# Side-chain replacements in a nanobody against a bacterial methyltransferase-like protein

A tyrosine on a target helix marked the site, together with a proline, a tryptophan and two leucines. The target was a bacterial protein containing a methylated-DNA-[protein]-cysteine S-methyltransferase DNA binding domain, and the binder was a 118-residue nanobody. All structures and binding effects were computed, not measured, and may be mistaken.

Target sequence: MSWDPVFRLVQRIPRGRVLTYGALAKALRLPGGARSAGRAMAATPSGKGIPWHRVVGEHGKILIREPYASLQRRLLESEGITIIESRADLKRHLWKPSKKSPPKYRTPKKRIQR

Starting nanobody: QVQLVESGGGLVQAGGSLRLSCAASGSIFSVRDRGWYRQAPGKERELVAAILDLGDMTYYADSVKGRFTISRDNAKNTVYLQMNSLKPEDTAVYYCAALQRFGEIRYWGQGTQVTVSS

Numbering ran sequentially along each chain, without an antibody scheme. At the start, binder Asp33 in CDR1, the first binding loop, hydrogen-bonded to target Tyr68. CDR2 lay along the target helix from Pro67 to Leu75, while CDR3 reached target Met41, Ala42, Trp52, Arg65, Pro67 and Tyr68. Each variant was built from and compared with the current lead, the best design up to that point.

## Gln100→Arg

With Gln100→Arg, the predicted association with the target seemed to hold. The glutamine's backbone had hydrogen-bonded to target Arg65, whereas the arginine only grazed target Tyr68. Binder Gly103 also lost its bond to Arg65, perhaps offset by binder Phe102 reaching target Trp52. The starting design remained the current lead.

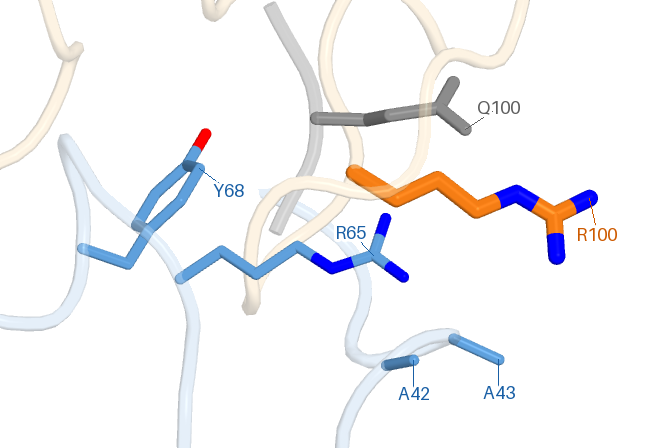
Gln100→Arg, with the old side chain gray, the new one orange, and target Ala42, Ala43, Arg65 and Tyr68 blue. Dashes in these pictures mark polar contacts in a single prediction; the discussion ignores those that don't recur across predictions.

## Asp33→Thr/Leu54→Phe/Phe102→Trp

Owing to these replacements, the modelled complex weakened. Thr33 kept the hydrogen bond to target Tyr68, Phe54 added target Leu71, and Trp102 spread across target Met41, Ala42, Trp52, Ile64 and Tyr68. However, the binder shifted, and its backbone bonds to target Arg65 broke. Larger side chains may have gained surface at the expense of the existing fit.

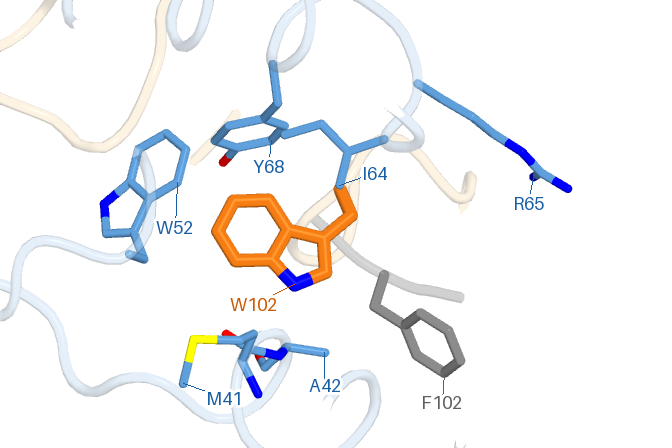
Phe102→Trp among target Met41, Ala42, Trp52, Ile64 and Tyr68.

## Ala50→Trp/Leu99→Ala/Arg101→Glu

Computed for this trio: far weaker binding. Trp50 gained a hydrogen bond to target Tyr68, but Ala99 no longer reached target Pro67, and the pose moved. Glu101 gave up the arginine's packing against target Trp52 and Tyr68 and its bond to the target Met41 backbone. A carboxylate probably suited that aromatic patch poorly, though its effect was not isolated.

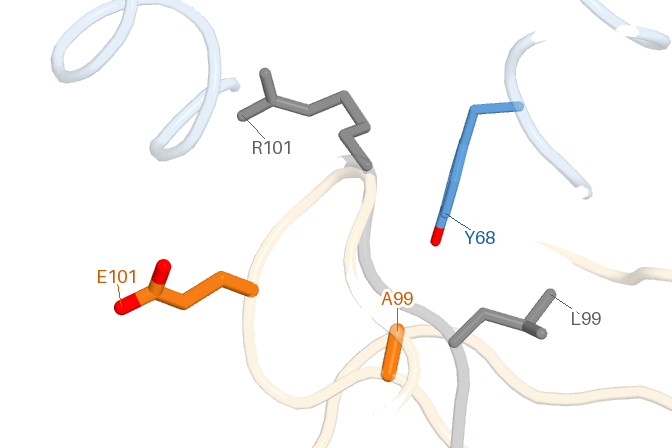
Arg101→Glu/Leu99→Ala near target Tyr68, with the old binder laid onto the new pose.

## Asp33→Ser

The predicted change in binding for Asp33→Ser was a decrease. Aspartate had both hydrogen-bonded to target Tyr68 and rested against it, while serine hardly reached it. Binder Gln100 also lost its backbone bond to target Arg65. A carboxylate is a good acceptor for a tyrosine hydroxyl, and serine was probably too short to substitute.

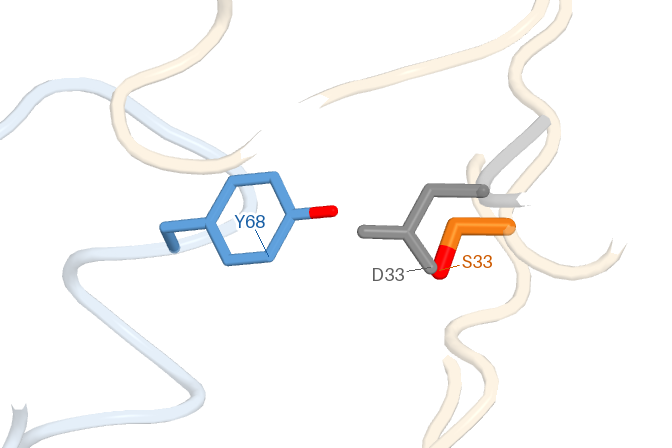
Asp33→Ser beside target Tyr68.

## Gly55→Leu

With Gly55→Leu in place, the target was predicted to be engaged better than by the current lead. Glycine at this CDR2 position had made no lasting contact, whereas leucine settled against target Leu71 and Leu75. These residues lie one helical turn apart, and covering their shared hydrophobic face without sacrificing other contacts likely explained the gain. This variant became the current lead.

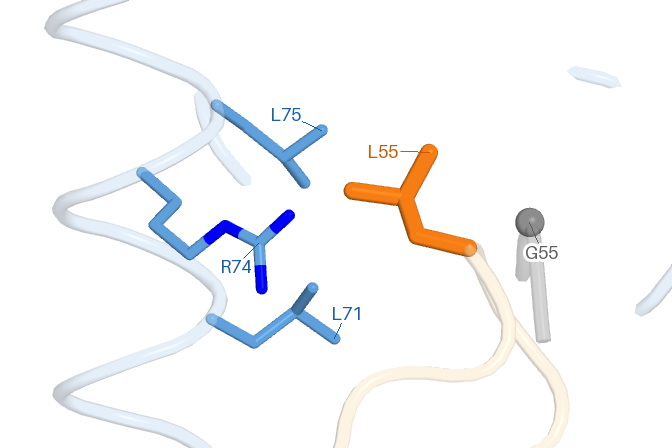
Gly55→Leu with target Leu71, Arg74 and Leu75.

## Arg101→Leu

In silico, the Arg101→Leu variant's affinity was on par with the current lead. Leucine dropped the hydrogen bond to the target Met41 backbone but still lay against target Trp52 and Tyr68. This suggested that nonpolar packing could serve here without a positive charge. The variant was not carried forward.

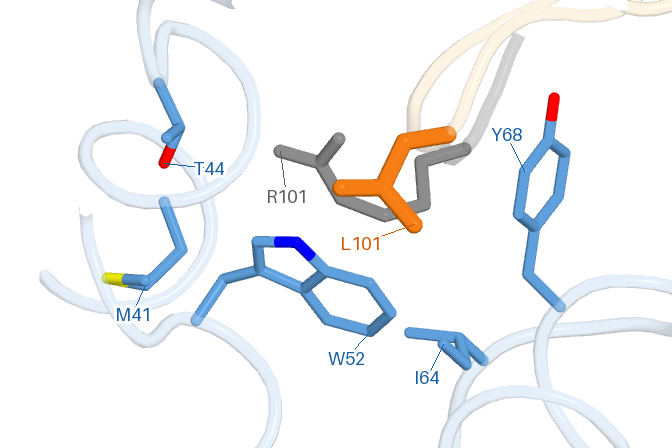
Arg101→Leu with target Met41, Trp52 and Tyr68.

## Leu52→Ile/Met57→Asp/Phe102→Leu

With these replacements, the modelled association seemed to deteriorate sharply. Binder Ile52 kept the leucine's partners. Asp57 formed a salt bridge with target Arg74 but left target Ser70, and Leu102 lost target Met41. Binder Leu54 and Leu55 also came away from target Leu71 and Leu75, respectively. The new charge pair apparently could not repay the reduced hydrophobic coverage.

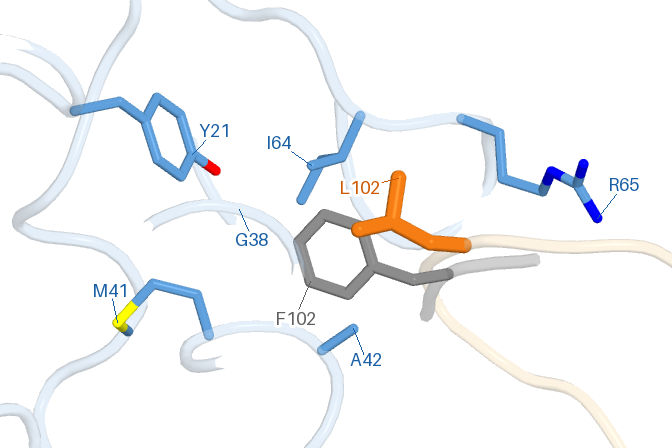
Phe102→Leu near target Met41, Ala42 and Ile64.

## Asp33→Phe/Met57→Tyr/Arg101→Leu

Owing to this combination, the predicted complex weakened greatly. Phe33 exchanged the hydrogen bond to target Tyr68 for broader packing, the binder shifted, and its Leu52 left target Pro67 and Tyr68. Tyr57 retained the methionine's partners and Leu101 had been neutral alone, so suspicion fell mainly on position 33.

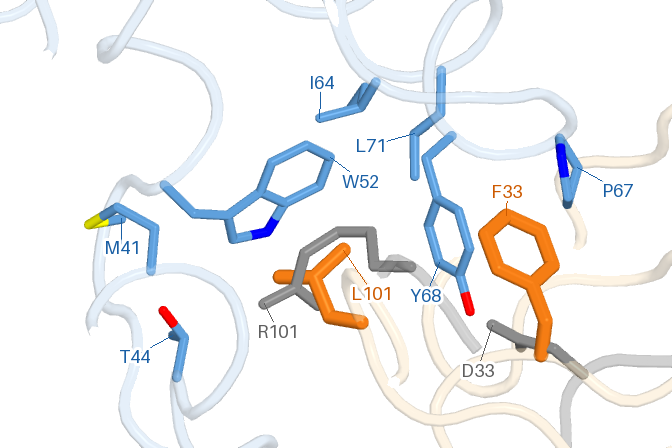
Arg101→Leu/Asp33→Phe with target Trp52, Pro67, Tyr68 and Leu71.

## Asp33→Phe

Computed for Asp33→Phe alone: much weaker binding. The nanobody could not be placed reliably, so no new contacts could be read. This replacement was sufficient for a large loss, plausibly because a bulky ring could neither fit the aspartate's space nor preserve its hydrogen bond to target Tyr68.

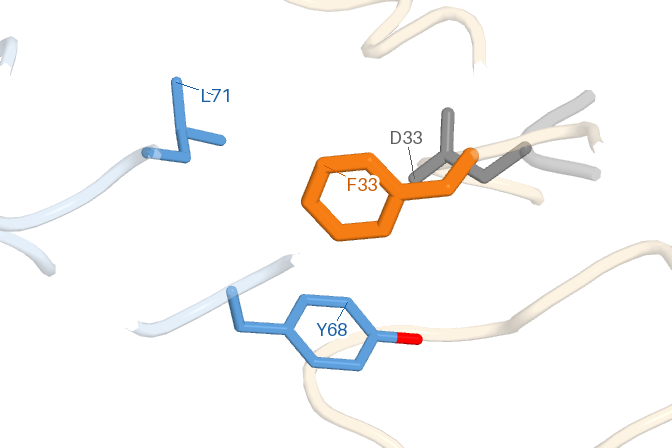
Asp33→Phe with target Tyr68 and Leu71.

## Leu52→Pro

For Leu52→Pro, the expected change in binding was a large decrease. The binder's leucine had spanned target Pro67, Tyr68 and Leu71, but proline touched only Leu71, and neighbouring CDR2 contacts rearranged as the pose moved. Proline's short reach and constrained backbone may both have contributed.

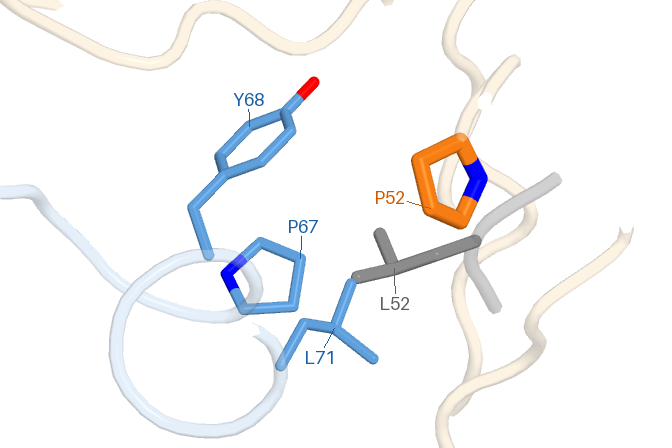
Leu52→Pro beside target Pro67, Tyr68 and Leu71.

## Leu99→Trp/Phe102→Val/Gly103→Gln

With this set in place, the modelled target was engaged about as well as by the current lead, which was kept. In a shifted pose, Trp99 still covered target Pro67 and Tyr68. Val102 moved to target Trp52 and Tyr68 and made a backbone bond with target Thr44, while Gln103 took over target Ala42 and Ile64. These gains seemed to balance losses, including binder Arg101's hold on target Met41 and Trp52.

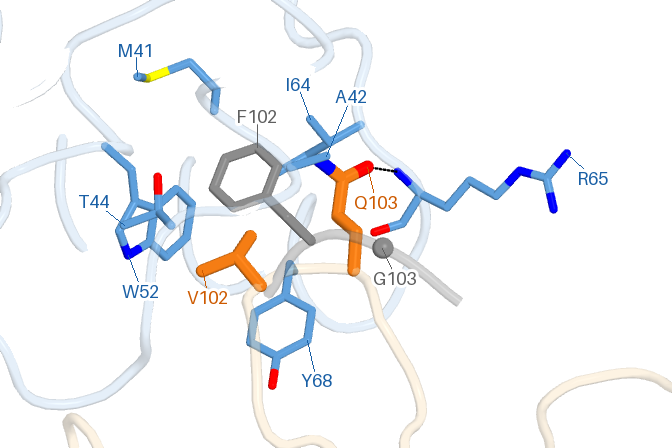
Phe102→Val/Gly103→Gln near target Ala42, Thr44, Trp52 and Ile64, with the old binder laid onto the new pose.

## Asp33→Arg/Leu52→Ala/Tyr59→Asn

In silico, this variant's affinity declined steeply, and no dependable pose emerged. The original residues had together contacted target Glu66, Pro67, Tyr68 and Leu71. Reversing a charge while shrinking two packing side chains probably removed too much support, although the individual effects could not be separated.

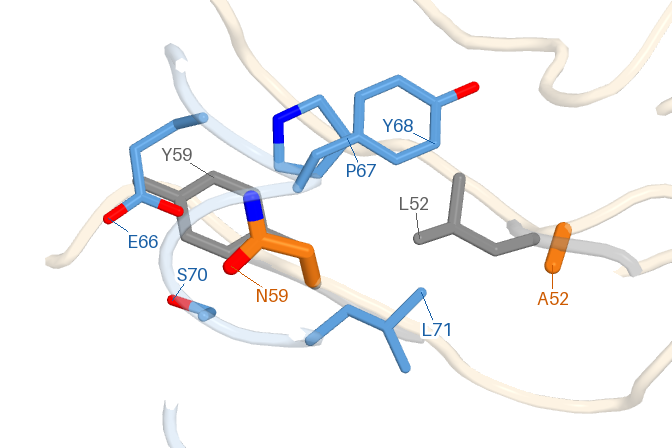
Leu52→Ala/Tyr59→Asn near target Glu66, Pro67, Tyr68 and Leu71, with the variant laid onto the earlier pose.

## Leu55→Trp/Arg101→Phe/Phe102→Asp

With these three, the predicted association seemed to deteriorate. Trp55 kept both target leucines, though binder Leu54 lost target Leu71. Phe101 stayed against target Trp52 and Tyr68 without the arginine's hydrogen bond. Asp102 merely brushed target Ala42, where phenylalanine had covered target Met41, Ala42 and Ile64. Offering a charge to that nonpolar patch was a plausible cost.

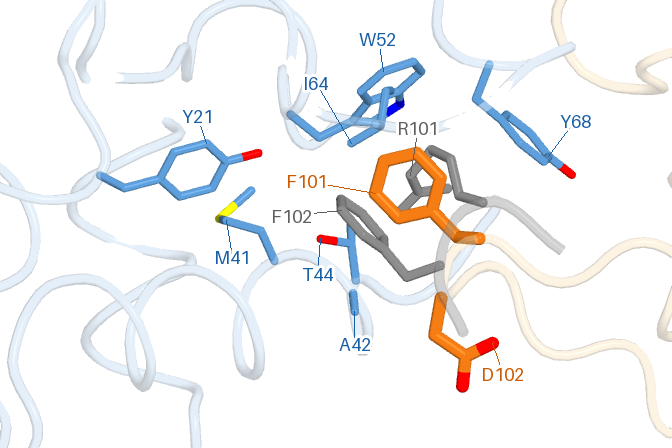
Arg101→Phe/Phe102→Asp with target Met41, Ala42, Trp52, Ile64 and Tyr68.

## Asp33→Gln/Leu54→Ile/Tyr59→Asn

Owing to this trio, the computed complex weakened severely. Its geometry was too uncertain to show what became of the old contacts with target Tyr68, Leu71, Glu66 and Pro67. The loss agreed with the earlier sensitivity of binder Asp33, but removing the ring of binder Tyr59 could also have mattered.

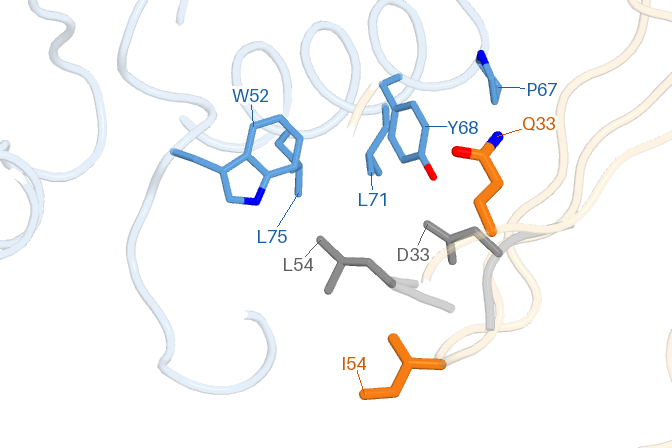
Leu54→Ile/Asp33→Gln near target Tyr68, Leu71 and Leu75, with the variant laid onto the earlier pose.

## Arg101→Leu/Gly103→Arg/Glu104→Pro

Computed for these CDR3 replacements: tighter binding. Leu101 lay against target Trp52 and Tyr68, and a bond from its backbone to Tyr68 replaced the arginine's bond to target Met41. Binder Phe102 also gained target Trp52. Position 103 lost its bond to target Arg65, and neither Arg103 nor Pro104 made a stable contact. Since Leu101 alone had been neutral, they may have helped by shaping the loop. All three were carried into the current lead.

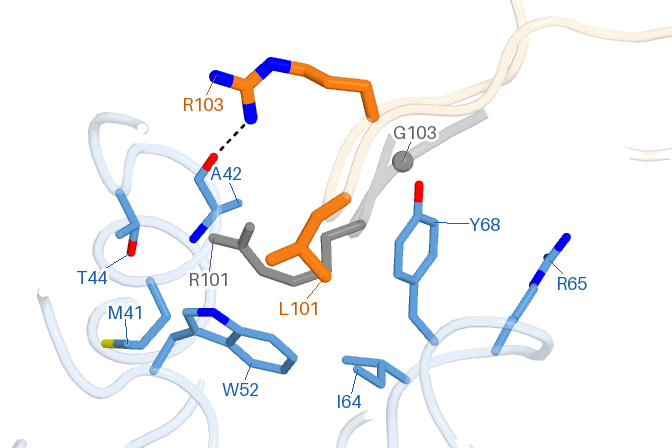
Arg101→Leu/Gly103→Arg with target Met41, Trp52, Arg65 and Tyr68.

## Tyr59→Val/Leu99→Phe/Leu101→Arg

The predicted change in binding for this set was a steep decrease. Val59 lost target Glu66 and only skimmed target Pro67, while Phe99 kept the leucine's partners. Arg101 bonded to the target Thr44 backbone but lacked the backbone bond to target Tyr68. The binder's CDR2 leucines also each lost contact with part of the helix, suggesting a broadly loosened fit.

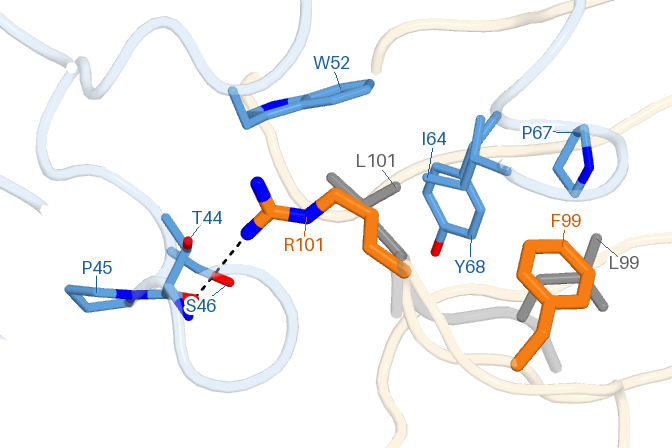
Leu101→Arg/Leu99→Phe with target Thr44, Trp52, Pro67 and Tyr68.

## Leu54→Met/Leu99→Phe/Leu101→Tyr

With these in place, the target was predicted to be engaged far worse than by the current lead. Met54 added target Leu75, and Phe99 retained target Pro67 and Tyr68. Tyr101 kept its backbone bond to Tyr68 but stopped packing against it. These modest contact changes did not explain so large a loss.

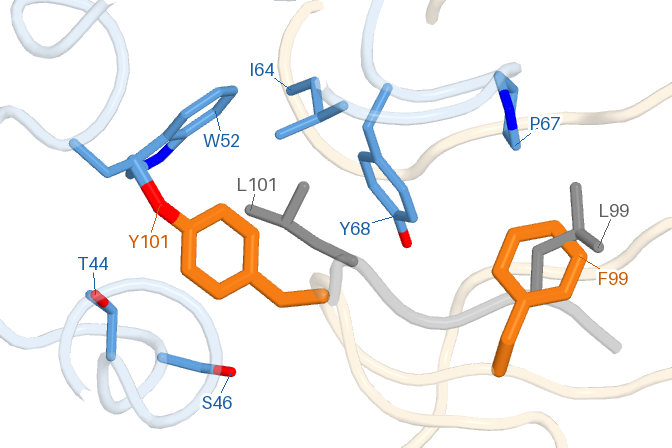
Leu101→Tyr/Leu99→Phe with target Trp52, Pro67 and Tyr68.

## Leu55→Arg/Tyr59→Met/Leu99→Val

In silico, this variant's affinity declined relative to the current lead. Met59 left target Glu66 and stretched along the helix, and Val99 added a backbone bond to target Tyr68. Arg55, however, abandoned target Leu71 and Leu75, and other CDR2 packing thinned. That uncovering probably outweighed new hydrogen bonds, including those to target Glu66 and Arg74.

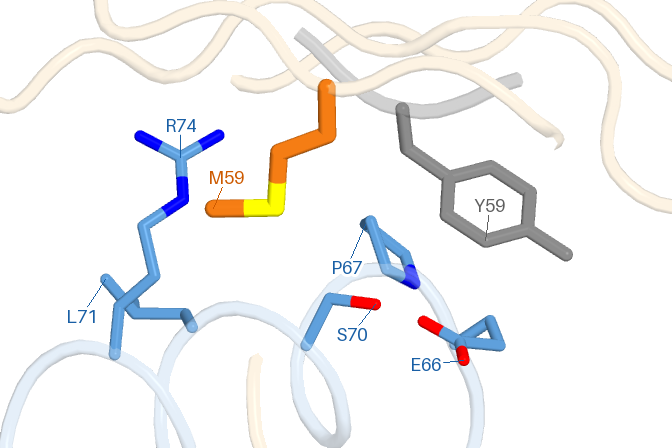
Tyr59→Met with target Glu66, Pro67, Ser70, Leu71 and Arg74.

## Gly55→Leu/Arg101→Leu/Gly103→Arg/Glu104→Pro

The best design carried these four replacements. It was predicted to bind far better than the start, with a confidently modelled interface.

Final nanobody: QVQLVESGGGLVQAGGSLRLSCAASGSIFSVRDRGWYRQAPGKERELVAAILDLLDMTYYADSVKGRFTISRDNAKNTVYLQMNSLKPEDTAVYYCAALQLFRPIRYWGQGTQVTVSS

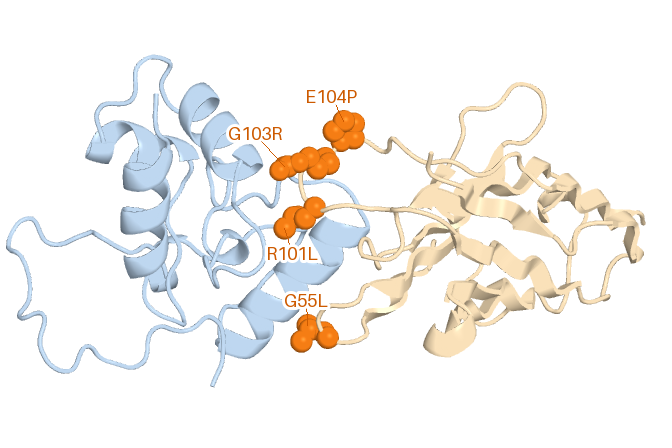
The whole final complex, with the target pale blue, the binder pale orange and the replaced side chains as orange spheres.

The predictions favored a largely hydrophobic interface around hydrogen bonds to target Tyr68, supplied by binder Asp33 and the backbone of Leu101. Along the target helix, they favored binder leucines at 52, 54 and 55, which together covered target Pro67, Tyr68, Leu71 and Leu75. Binder Leu47, Ala50, Met57, Tyr59 and Leu99 completed that surface, though none was tested alone. In CDR3, the preferred arrangement set Leu101 against target Trp52 and Tyr68, and Phe102 against target Met41, Ala42, Trp52 and Ile64, with Arg103 and Pro104 perhaps supporting the loop.

The predictions argued most directly against serine or phenylalanine at binder position 33 and proline at 52. From combined replacements only, they also disfavored acids at 57, 101 or 102, arginine at 55, loss of the ring at 59, and phenylalanine at 99, although tryptophan there was tolerated in a rearranged loop. Overall, they favored covering unused nonpolar surface while keeping the packing around target Tyr68 intact.